The target is the UPF0033 domain-containing protein from Swaminathania salitolerans.

Target sequence: MHTVDITQQTCPMTTVYVRLALDRTPVAQTLEIVLKGKEPHDNVIRLLKTLQQEIVQEAVLDEQELLYRIIVNKS

Starting antibody Fv, numbered sequentially along each chain: VH: DVQLVESGGGLVQPGGSRKLSCAASGFTFGKDEMHWVRQAPEMGLEWVAYINDDGSIPYYGDTVKGRFTISRDNPKNTLFLQMTSLRSEDTAMYYCARPYYDGGRDTGALGYWGQGTSVTVSS VL: NIMLTQSPSSLAVSAGERVTMSCKSTQSLLIKVLGKNALAWYQQKPGQSPKLLIYWASTRASGVPDRFTGSGSGTDFTLTINSVQPEDLAVYYCHQSFIKQTFGGGTKLEIK

The two are predicted to dock like this:
């Protein structure tokens, strides 16, 4: 499973890096996305839905640090 | 104290539909992710579905994807599982479950379980 | 899907004995950003709902007796009961939440 860690990125670069990682991910393989912040989280979720990607996991790893983990099955 | 009470089980014919409910109390329901887990008679546990706090992100086990829909009504503190195209393999005790948190972190574990509601799919 | 294989499928021991049971995953369960394994253990007594014992492979949930110890990392995990009591009669399940959720097939513990 390939991981894209965007915890050190700010908008709009968060969605840019996710798009690049998705493009590099073969169909039917999983991509792990690790990010910080409510706004980046919501933007990435919106991007994934717009691109019709299957979200197979979403987790709030830490509420205080706003750390999120999203797993996508590449469509 | 956390309470989860499932209802809506019963006997249903193959190909039929049924909607399960889980009434929640003793915690702030709208802030927690929720799960359904099932257990066939004399069998192990099988995870069925997840839904996030506001209901916008569901995901499913492979055996039920496309047939079952998880949803929630946060003002009413209620979780739902809409089941369609039921098969004999769906015969099980159905539990709703709430995550275990450690210092604001979702551990991925299921800390609180209801007593279950039984669904039997038989002709 | 990540598969979890539990062994043995059942065992019987005398009260006071040490019991060890295994859970093996087809993939690593380590969430690197947390340094935690997405692996939990549950106890299900006859006629009851499952009860959480261990999360993050080795952390006891609140109220769980000290005789229950979880260990392991990556793909290999162990639950140990360090002096089995008669009330420990149950089926024990491991559970992963690394990608979706899956449970092991269970280990049934009987007390002679």
């Amino acid at each position: 499973m390939h991981t894209v860690d965007i915890t050190q990125q700010t908008c709009p670069m968060t969605t840019v890096y996710v798009r690049l990682a998705l493009d590099r991910t073969p169909v039917a393989q999983t991509l792990e996305i690790v990010l910080k912040g409510k706004e980046p989280h919501d933007n990435v979720i919106r991007l994934l839905k717009t691109l019709q990607q299957e979200i197979v996991q979403e987790a709030v790893l830490d509420e205080q640090e706003l750390l999120y983990r999203i797993i996508v099955n590449k469509s | 104290d956390v309470q989860l009470v499932e209802s809506g089980g019963g006997l249903v014919q193959p190909g039929g539909s049924r909607k399960l409910s889980c009434a929640a109390s003793g915690f702030t329901f709208g802030k927690d992710e929720m799960h359904w887990v099932r257990q066939a008679p004399e069998m192990g546990l099988e995870w069925v579905a997840y839904i996030n706090d506001d209901g916008s992100i569901p995901y499913y086990g492979d055996t039920v994807k496309g047939r079952f829909t998880i949803s929630r009504d946060n003002p009413k503190n209620t979780l739902f599982l809409q089941m369609t195209s039921l098969r004999s393999e769906d015969t099980a005790m159905y539990y709703c479950a709430r995550p275990y948190y450690d210092g604001g972190r979702d551990t991925g574990a299921l800390g609180y379980w209801g007593q279950g509601t039984s669904v039997t799919v038989s002709s | 899907n990540i598969m979890l294989t539990q062994s043995p499928s059942s065992l019987a021991v005398s009260a006071g004995e040490r019991v060890t049971m295994s859970c093996k995953s087809t993939q690593s369960l380590l969430i690197k950003v947390l340094g935690k394994n997405a692996l939990a253990w549950y106890q299900q007594k006859p006629g009851q709902s499952p009860k959480l014992l261990i999360y993050w492979a080795s952390t006891r949930a609140s109220g769980v007796p000290d005789r229950f110890t979880g260990s392991g990392s990556g793909t290999d995990f162990t639950l140990t009961i360090n002096s089995v009591q008669p009330e420990d009669l149950a089926v024990y399940y491991c559970h992963q939440s690394f990608i979706k959720q899956t449970f092991g097939g269970g280990t049934k513990l009987e007390i002679k």

All structures and binding effects here are computed, not measured.

## Round 1

Heavy-chain Tyr101 has no steady contact, and light-chain Ile99 rests on target Met1 and Ile71. What would you expect heavy-chain Y101G/light-chain I99V to do to binding?

Result: Probably nothing, the prediction says. Valine keeps both contacts, so the smaller hydrophobic group seems sufficient.

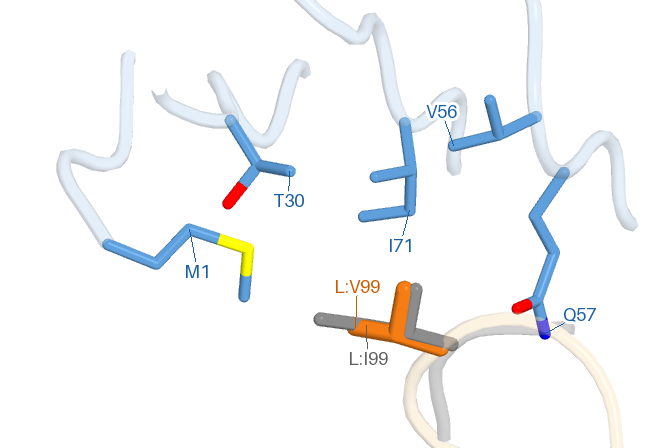
Light-chain I99V near target Met1 and Ile71, with the old side chain gray, the new orange and target residues blue. Only one of the repeated predictions is pictured each time, with dashes for its possible hydrogen bonds; the discussion ignores those that don't recur across predictions.

## Round 2

Heavy-chain Tyr59 lies against target Val56 and Gln57, and light-chain Phe98 against target Met1 and Arg69. Is the binder worse after heavy-chain Y59M/light-chain F98D?

Result: Yes, it is predicted to bind far worse. Methionine spans target Ile55 to Glu58, and aspartate forms a salt bridge with Arg69 but leaves Met1. These contacts may be poor substitutes for aromatic packing.

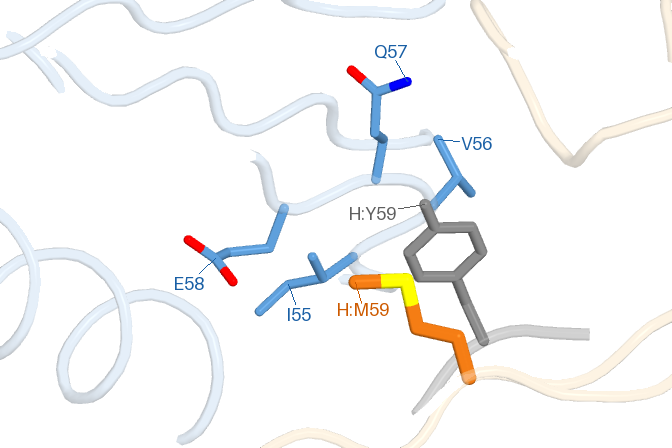
Heavy-chain Y59M beside target Ile55 to Glu58.

## Round 3

Which way does affinity move when those same aromatic residues become charged, with heavy-chain Y59K/light-chain F98E?

Result: Sharply downward in the prediction, with no reliable binding arrangement. Again, losing one or both rings may be responsible.

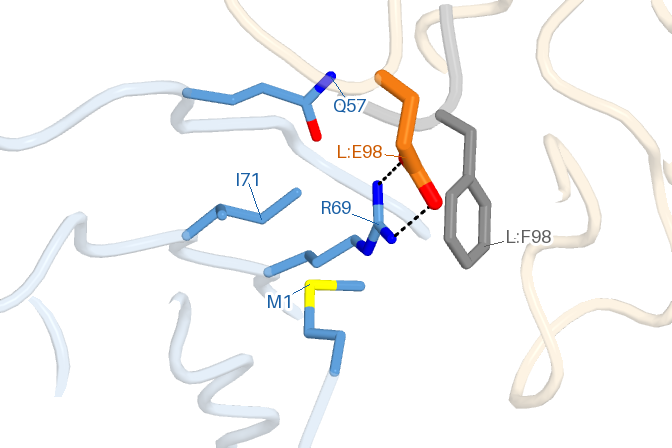
Light-chain F98E with target Met1, Gln57, Arg69 and Ile71.

## Round 4

Heavy-chain Gly103 grazes target Gln64. Light-chain Lys100 touches target Val56 and makes a backbone hydrogen bond with Gln57. Is heavy-chain G103N/light-chain K100L stronger, weaker or unchanged?

Result: No predicted change. These contacts persist, suggesting that the lysine's charge is dispensable.

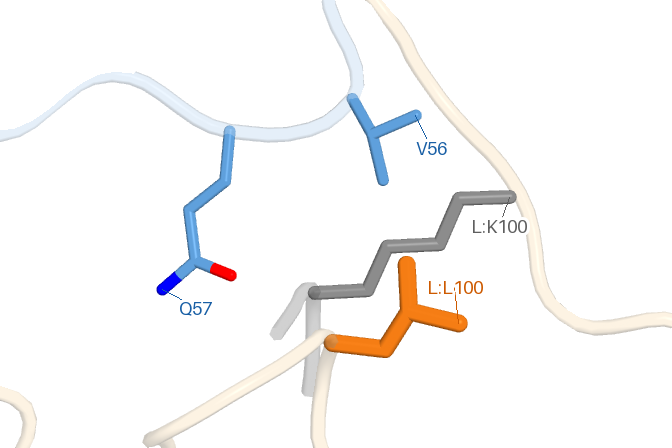
Light-chain K100L beside target Val56 and Gln57.

## Round 5

Heavy-chain Pro58 brushes target Ile55, while light-chain Lys100 meets target Val56 and Gln57. Would ordering heavy-chain P58T/light-chain K100P give you a better binder?

Result: No, a far worse one is predicted, without a dependable pose. Removing or adding proline, which constrains the backbone, could distort either loop.

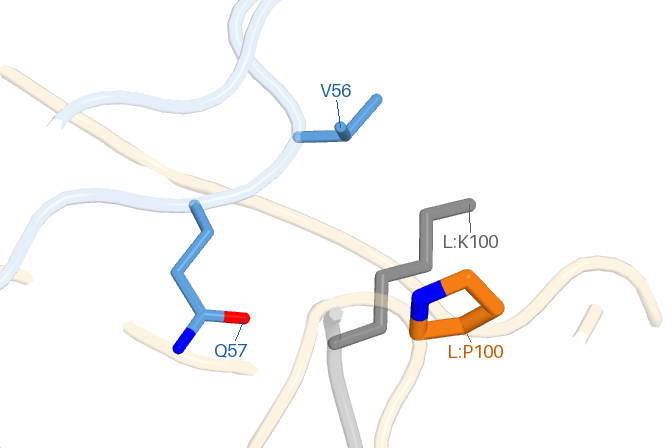
Light-chain K100P, laid onto the earlier pose, with target Val56 and Gln57.

## Round 6

Heavy-chain Asp32 has no steady contact, heavy-chain Ile57 meets target Ile45 and Glu58, and light-chain Val33 meets target Val34 and Leu67. What do you expect from heavy-chain D32K/I57V with light-chain V33I?

Result: Predicted binding strengthens, and this becomes the current lead. Heavy-chain Lys32 approaches target Glu63, heavy-chain Val57 adds target Ile55, and light-chain Ile33 keeps its partners. Heavy-chain Tyr59 gains a hydrogen bond to target Gln57. Charge matching and snugger packing may both contribute.

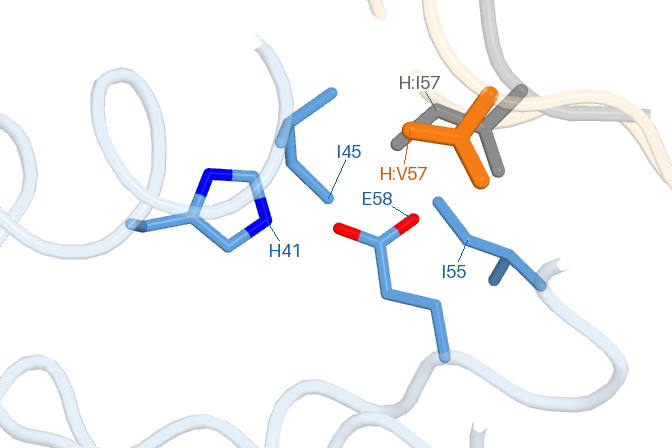
Heavy-chain I57V among target His41, Ile45, Ile55 and Glu58.

## Round 7

Heavy-chain Glu33 skims target Val60. Heavy-chain Arg105 lies along target Leu61 and forms a salt bridge with Asp62. Does heavy-chain E33H/R105L bind worse than the current lead?

Result: Yes, far worse in the model. The antibody shifts, putting histidine near target Val16 and Arg19 and leucine on Leu20. Arginine may help anchor the original pose.

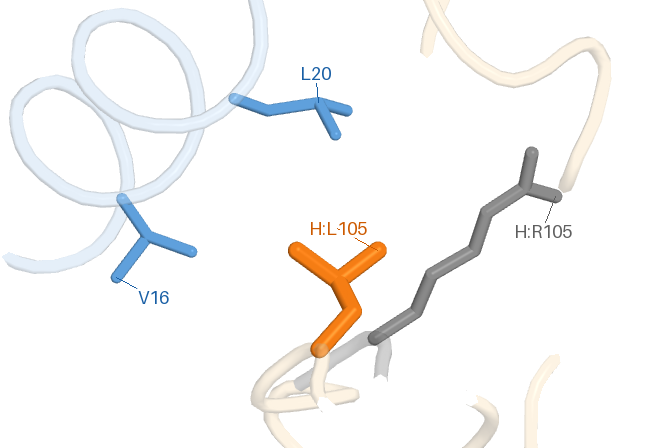
Heavy-chain R105L by target Val16 and Leu20, with the old binder laid onto the new pose.

## Round 8

Heavy-chain Tyr59 hydrogen-bonds to target Gln57, heavy-chain Arg105 pairs with target Asp62, and light-chain Ile99 touches target Val56 and Ile71. Where does affinity go with heavy-chain Y59F/R105W and light-chain I99V?

Result: Predicted affinity falls steeply, and no trustworthy pose emerges. I99V was tolerated earlier, so suspicion falls on the lost hydroxyl or arginine.

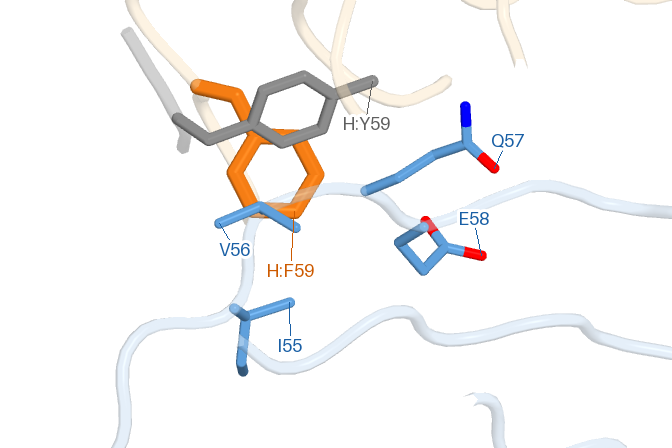
Heavy-chain Y59F beside target Ile55 to Glu58.

## Round 9

Heavy-chain Tyr101 grazes target Val60 and Glu63, and heavy-chain Asp106 bonds backbone to backbone with target Val60. How would you sort heavy-chain Y101F/D106N: stronger, weaker or unchanged?

Result: A stronger predicted binder, which becomes the current lead. Phenylalanine settles against target Val60 and Glu63, while asparagine hydrogen-bonds to the backbone of Val60 and Leu61. Shedding a negative charge near this acidic stretch may help, as may the ring's closer fit.

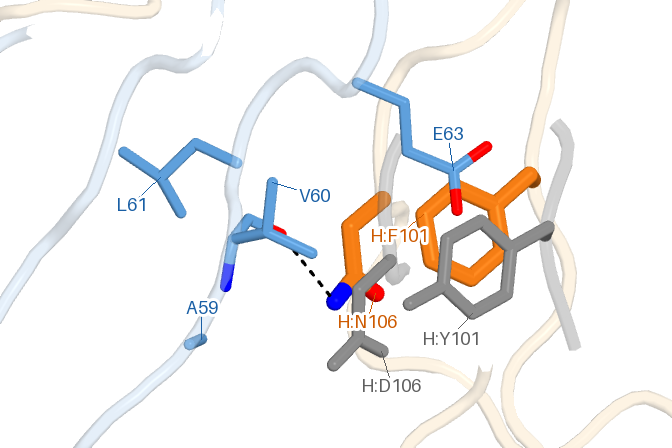
Heavy-chain Y101F/D106N with target Ala59, Val60, Leu61 and Glu63.

## Round 10

Heavy-chain Glu33 brushes target Ala59 and Val60, light-chain Lys32 has no steady partner, and light-chain Gln101 skims target Gln57. Would heavy-chain E33H with light-chain K32S/Q101N be an improvement?

Result: No, the prediction is equivalent. Histidine stays near target Val60, and all three positions appear peripheral. This points to R105L as the likelier problem in round 7.

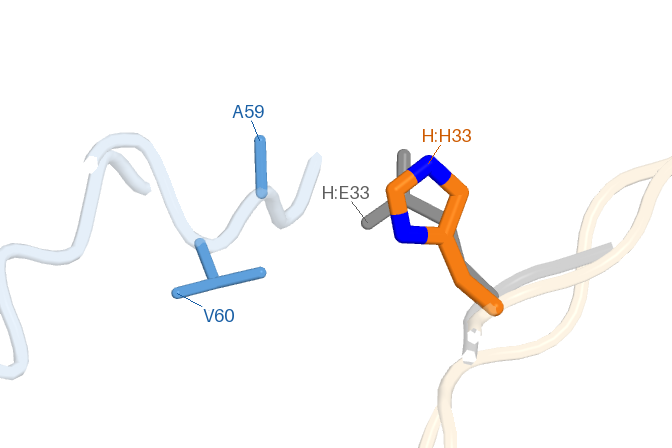
Heavy-chain E33H near target Ala59 and Val60.

## Round 11

Heavy-chain Ser56 makes a backbone hydrogen bond with target Lys49, and light-chain Ile99 touches target Ile71. What might heavy-chain S56D/light-chain I99L do?

Result: Probably nothing to predicted binding. Both contacts survive, and the backbone bond apparently does not require serine.

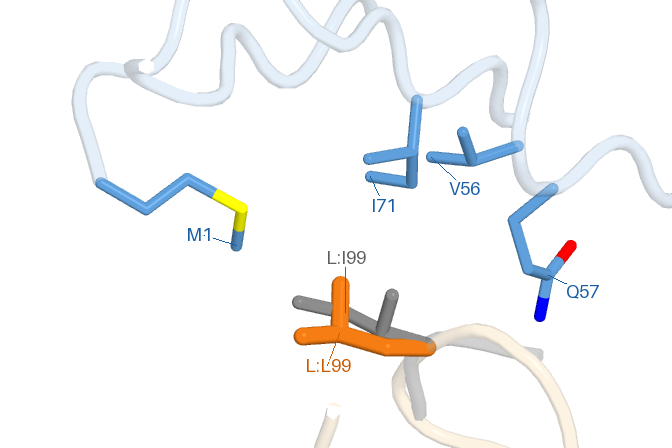
Light-chain I99L with target Met1, Val56, Gln57 and Ile71.

## Round 12

Heavy-chain Lys32 now forms a salt bridge with target Glu63. Heavy-chain Val57 sits among target Ile45, Ile55 and Glu58, and light-chain Ile33 against target Val34 and Leu67. Does heavy-chain K32M/V57L with light-chain I33L bind worse?

Result: Yes, far worse by prediction. The salt bridge disappears, heavy-chain Leu57 misses target Ile55, and light-chain Leu33 misses target Leu67. Heavy-chain Asp54 also loses its pairing with target Lys38. Both charge and side-chain shape could matter.

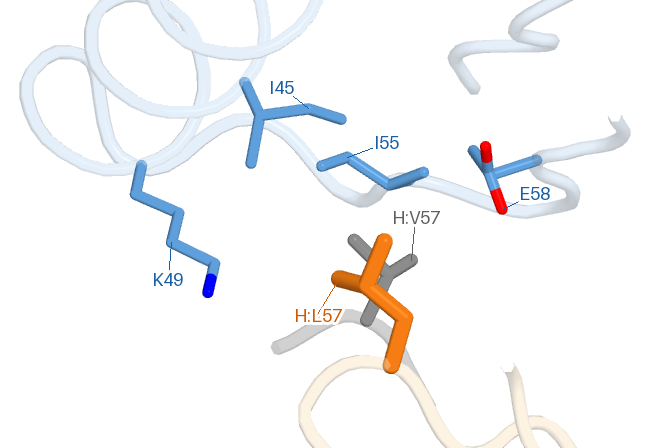
Heavy-chain V57L among target Ile45, Lys49, Ile55 and Glu58.

## Round 13

Heavy-chain Ser56 bonds to target Lys49, and light-chain Ile31 leans on target Arg69. Which way does heavy-chain S56E/light-chain I31M move affinity?

Result: Predicted affinity stays put. Glutamate adds a salt bridge with Lys49, but methionine only grazes Arg69. The effects may cancel, or both may be small.

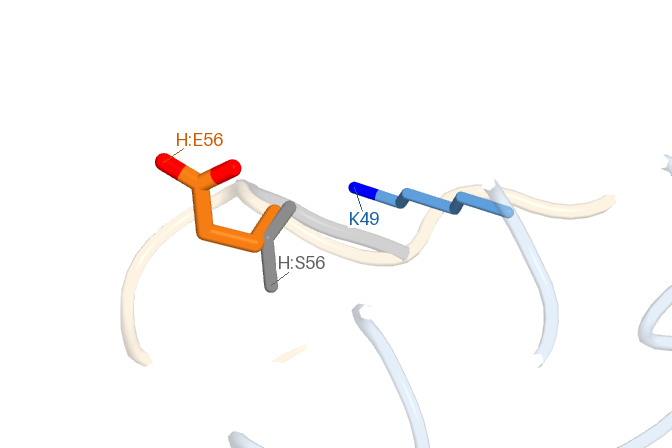
Heavy-chain S56E beside target Lys49.

## Round 14

Heavy-chain Asp102 lacks a steady contact, while light-chain Leu34 and Ile99 touch target Leu61 and Ile71, respectively. Is heavy-chain D102V with light-chain L34N/I99D stronger, weaker or unchanged?

Result: No predicted change. Asparagine loosens the Leu61 contact, and aspartate still touches Ile71. Neither light-chain position seems to demand a hydrophobic residue.

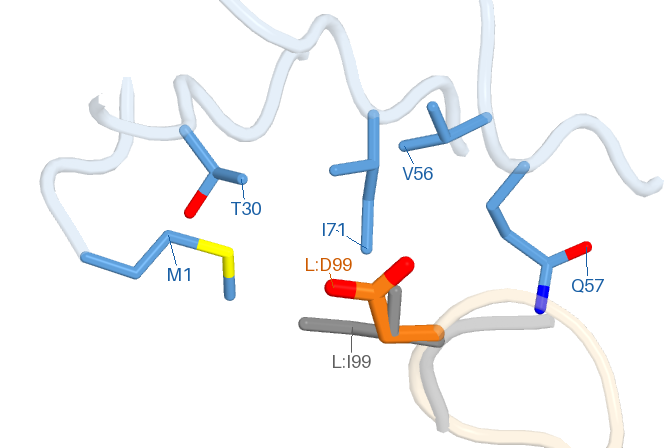
Light-chain I99D near target Met1, Val56 and Ile71.

## Round 15

Heavy-chain Arg105 lies against target Asp62, and light-chain Ile31 against target Arg69. Would ordering heavy-chain R105F/light-chain I31P get you a better binder?

Result: No, a worse one is predicted. Both contacts remain, but light-chain Phe98 loses its hold on target Arg69. Proline may disturb the neighboring loop, and phenylalanine cannot complement Asp62's charge.

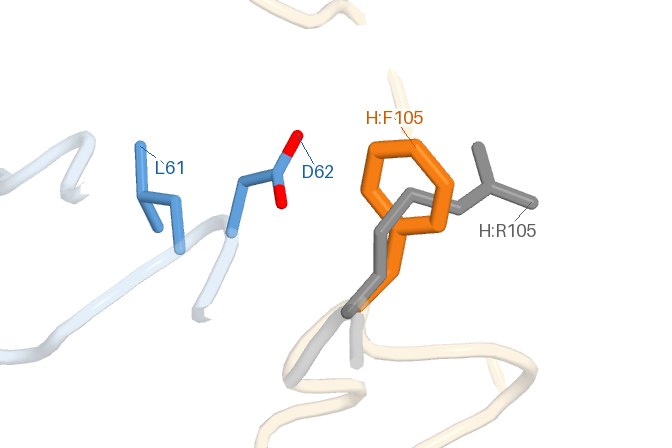
Heavy-chain R105F beside target Leu61 and Asp62.

## What the predictions favor

The best design carries heavy-chain D32K/I57V/Y101F/D106N and light-chain V33I, and is predicted to bind far better than the start.

Final sequence: VH: DVQLVESGGGLVQPGGSRKLSCAASGFTFGKKEMHWVRQAPEMGLEWVAYINDDGSVPYYGDTVKGRFTISRDNPKNTLFLQMTSLRSEDTAMYYCARPYFDGGRNTGALGYWGQGTSVTVSS VL: NIMLTQSPSSLAVSAGERVTMSCKSTQSLLIKILGKNALAWYQQKPGQSPKLLIYWASTRASGVPDRFTGSGSGTDFTLTINSVQPEDLAVYYCHQSFIKQTFGGGTKLEIK

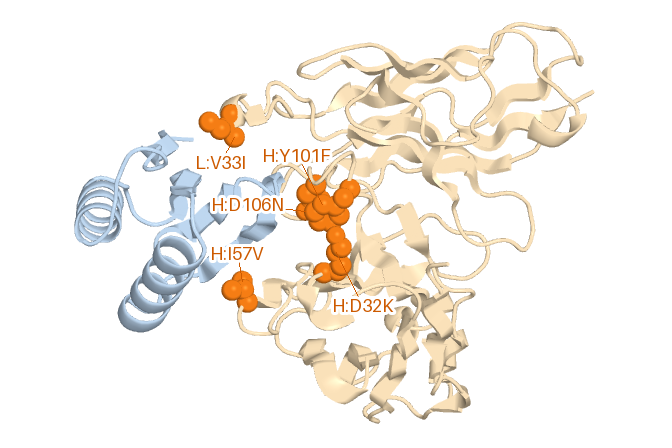
The final complex, target pale blue and binder pale orange, with changed side chains as orange spheres.

The interface centers on target Ile55 to Glu63. The predictions favor heavy-chain Tyr50 and Tyr59 hydrogen-bonding to target Glu58 and Gln57, and a compact heavy-chain Val57 between target Ile45 and Ile55. Along target Val60 to Glu63, they favor positive heavy-chain Lys32 and Arg105, aromatic Phe101 and neutral, polar Asn106. Light-chain Ile33 suits target Val34 and Leu67, and light-chain Phe98 suits target Met1 and Arg69.

Heavy-chain positions 33 and 56 and light-chain position 99 tolerate variety. Avoid replacing heavy-chain Tyr59 or Arg105, making light-chain position 98 acidic, or putting proline at light-chain positions 31 or 100. Every round combines edits, so these single-residue preferences remain inferences.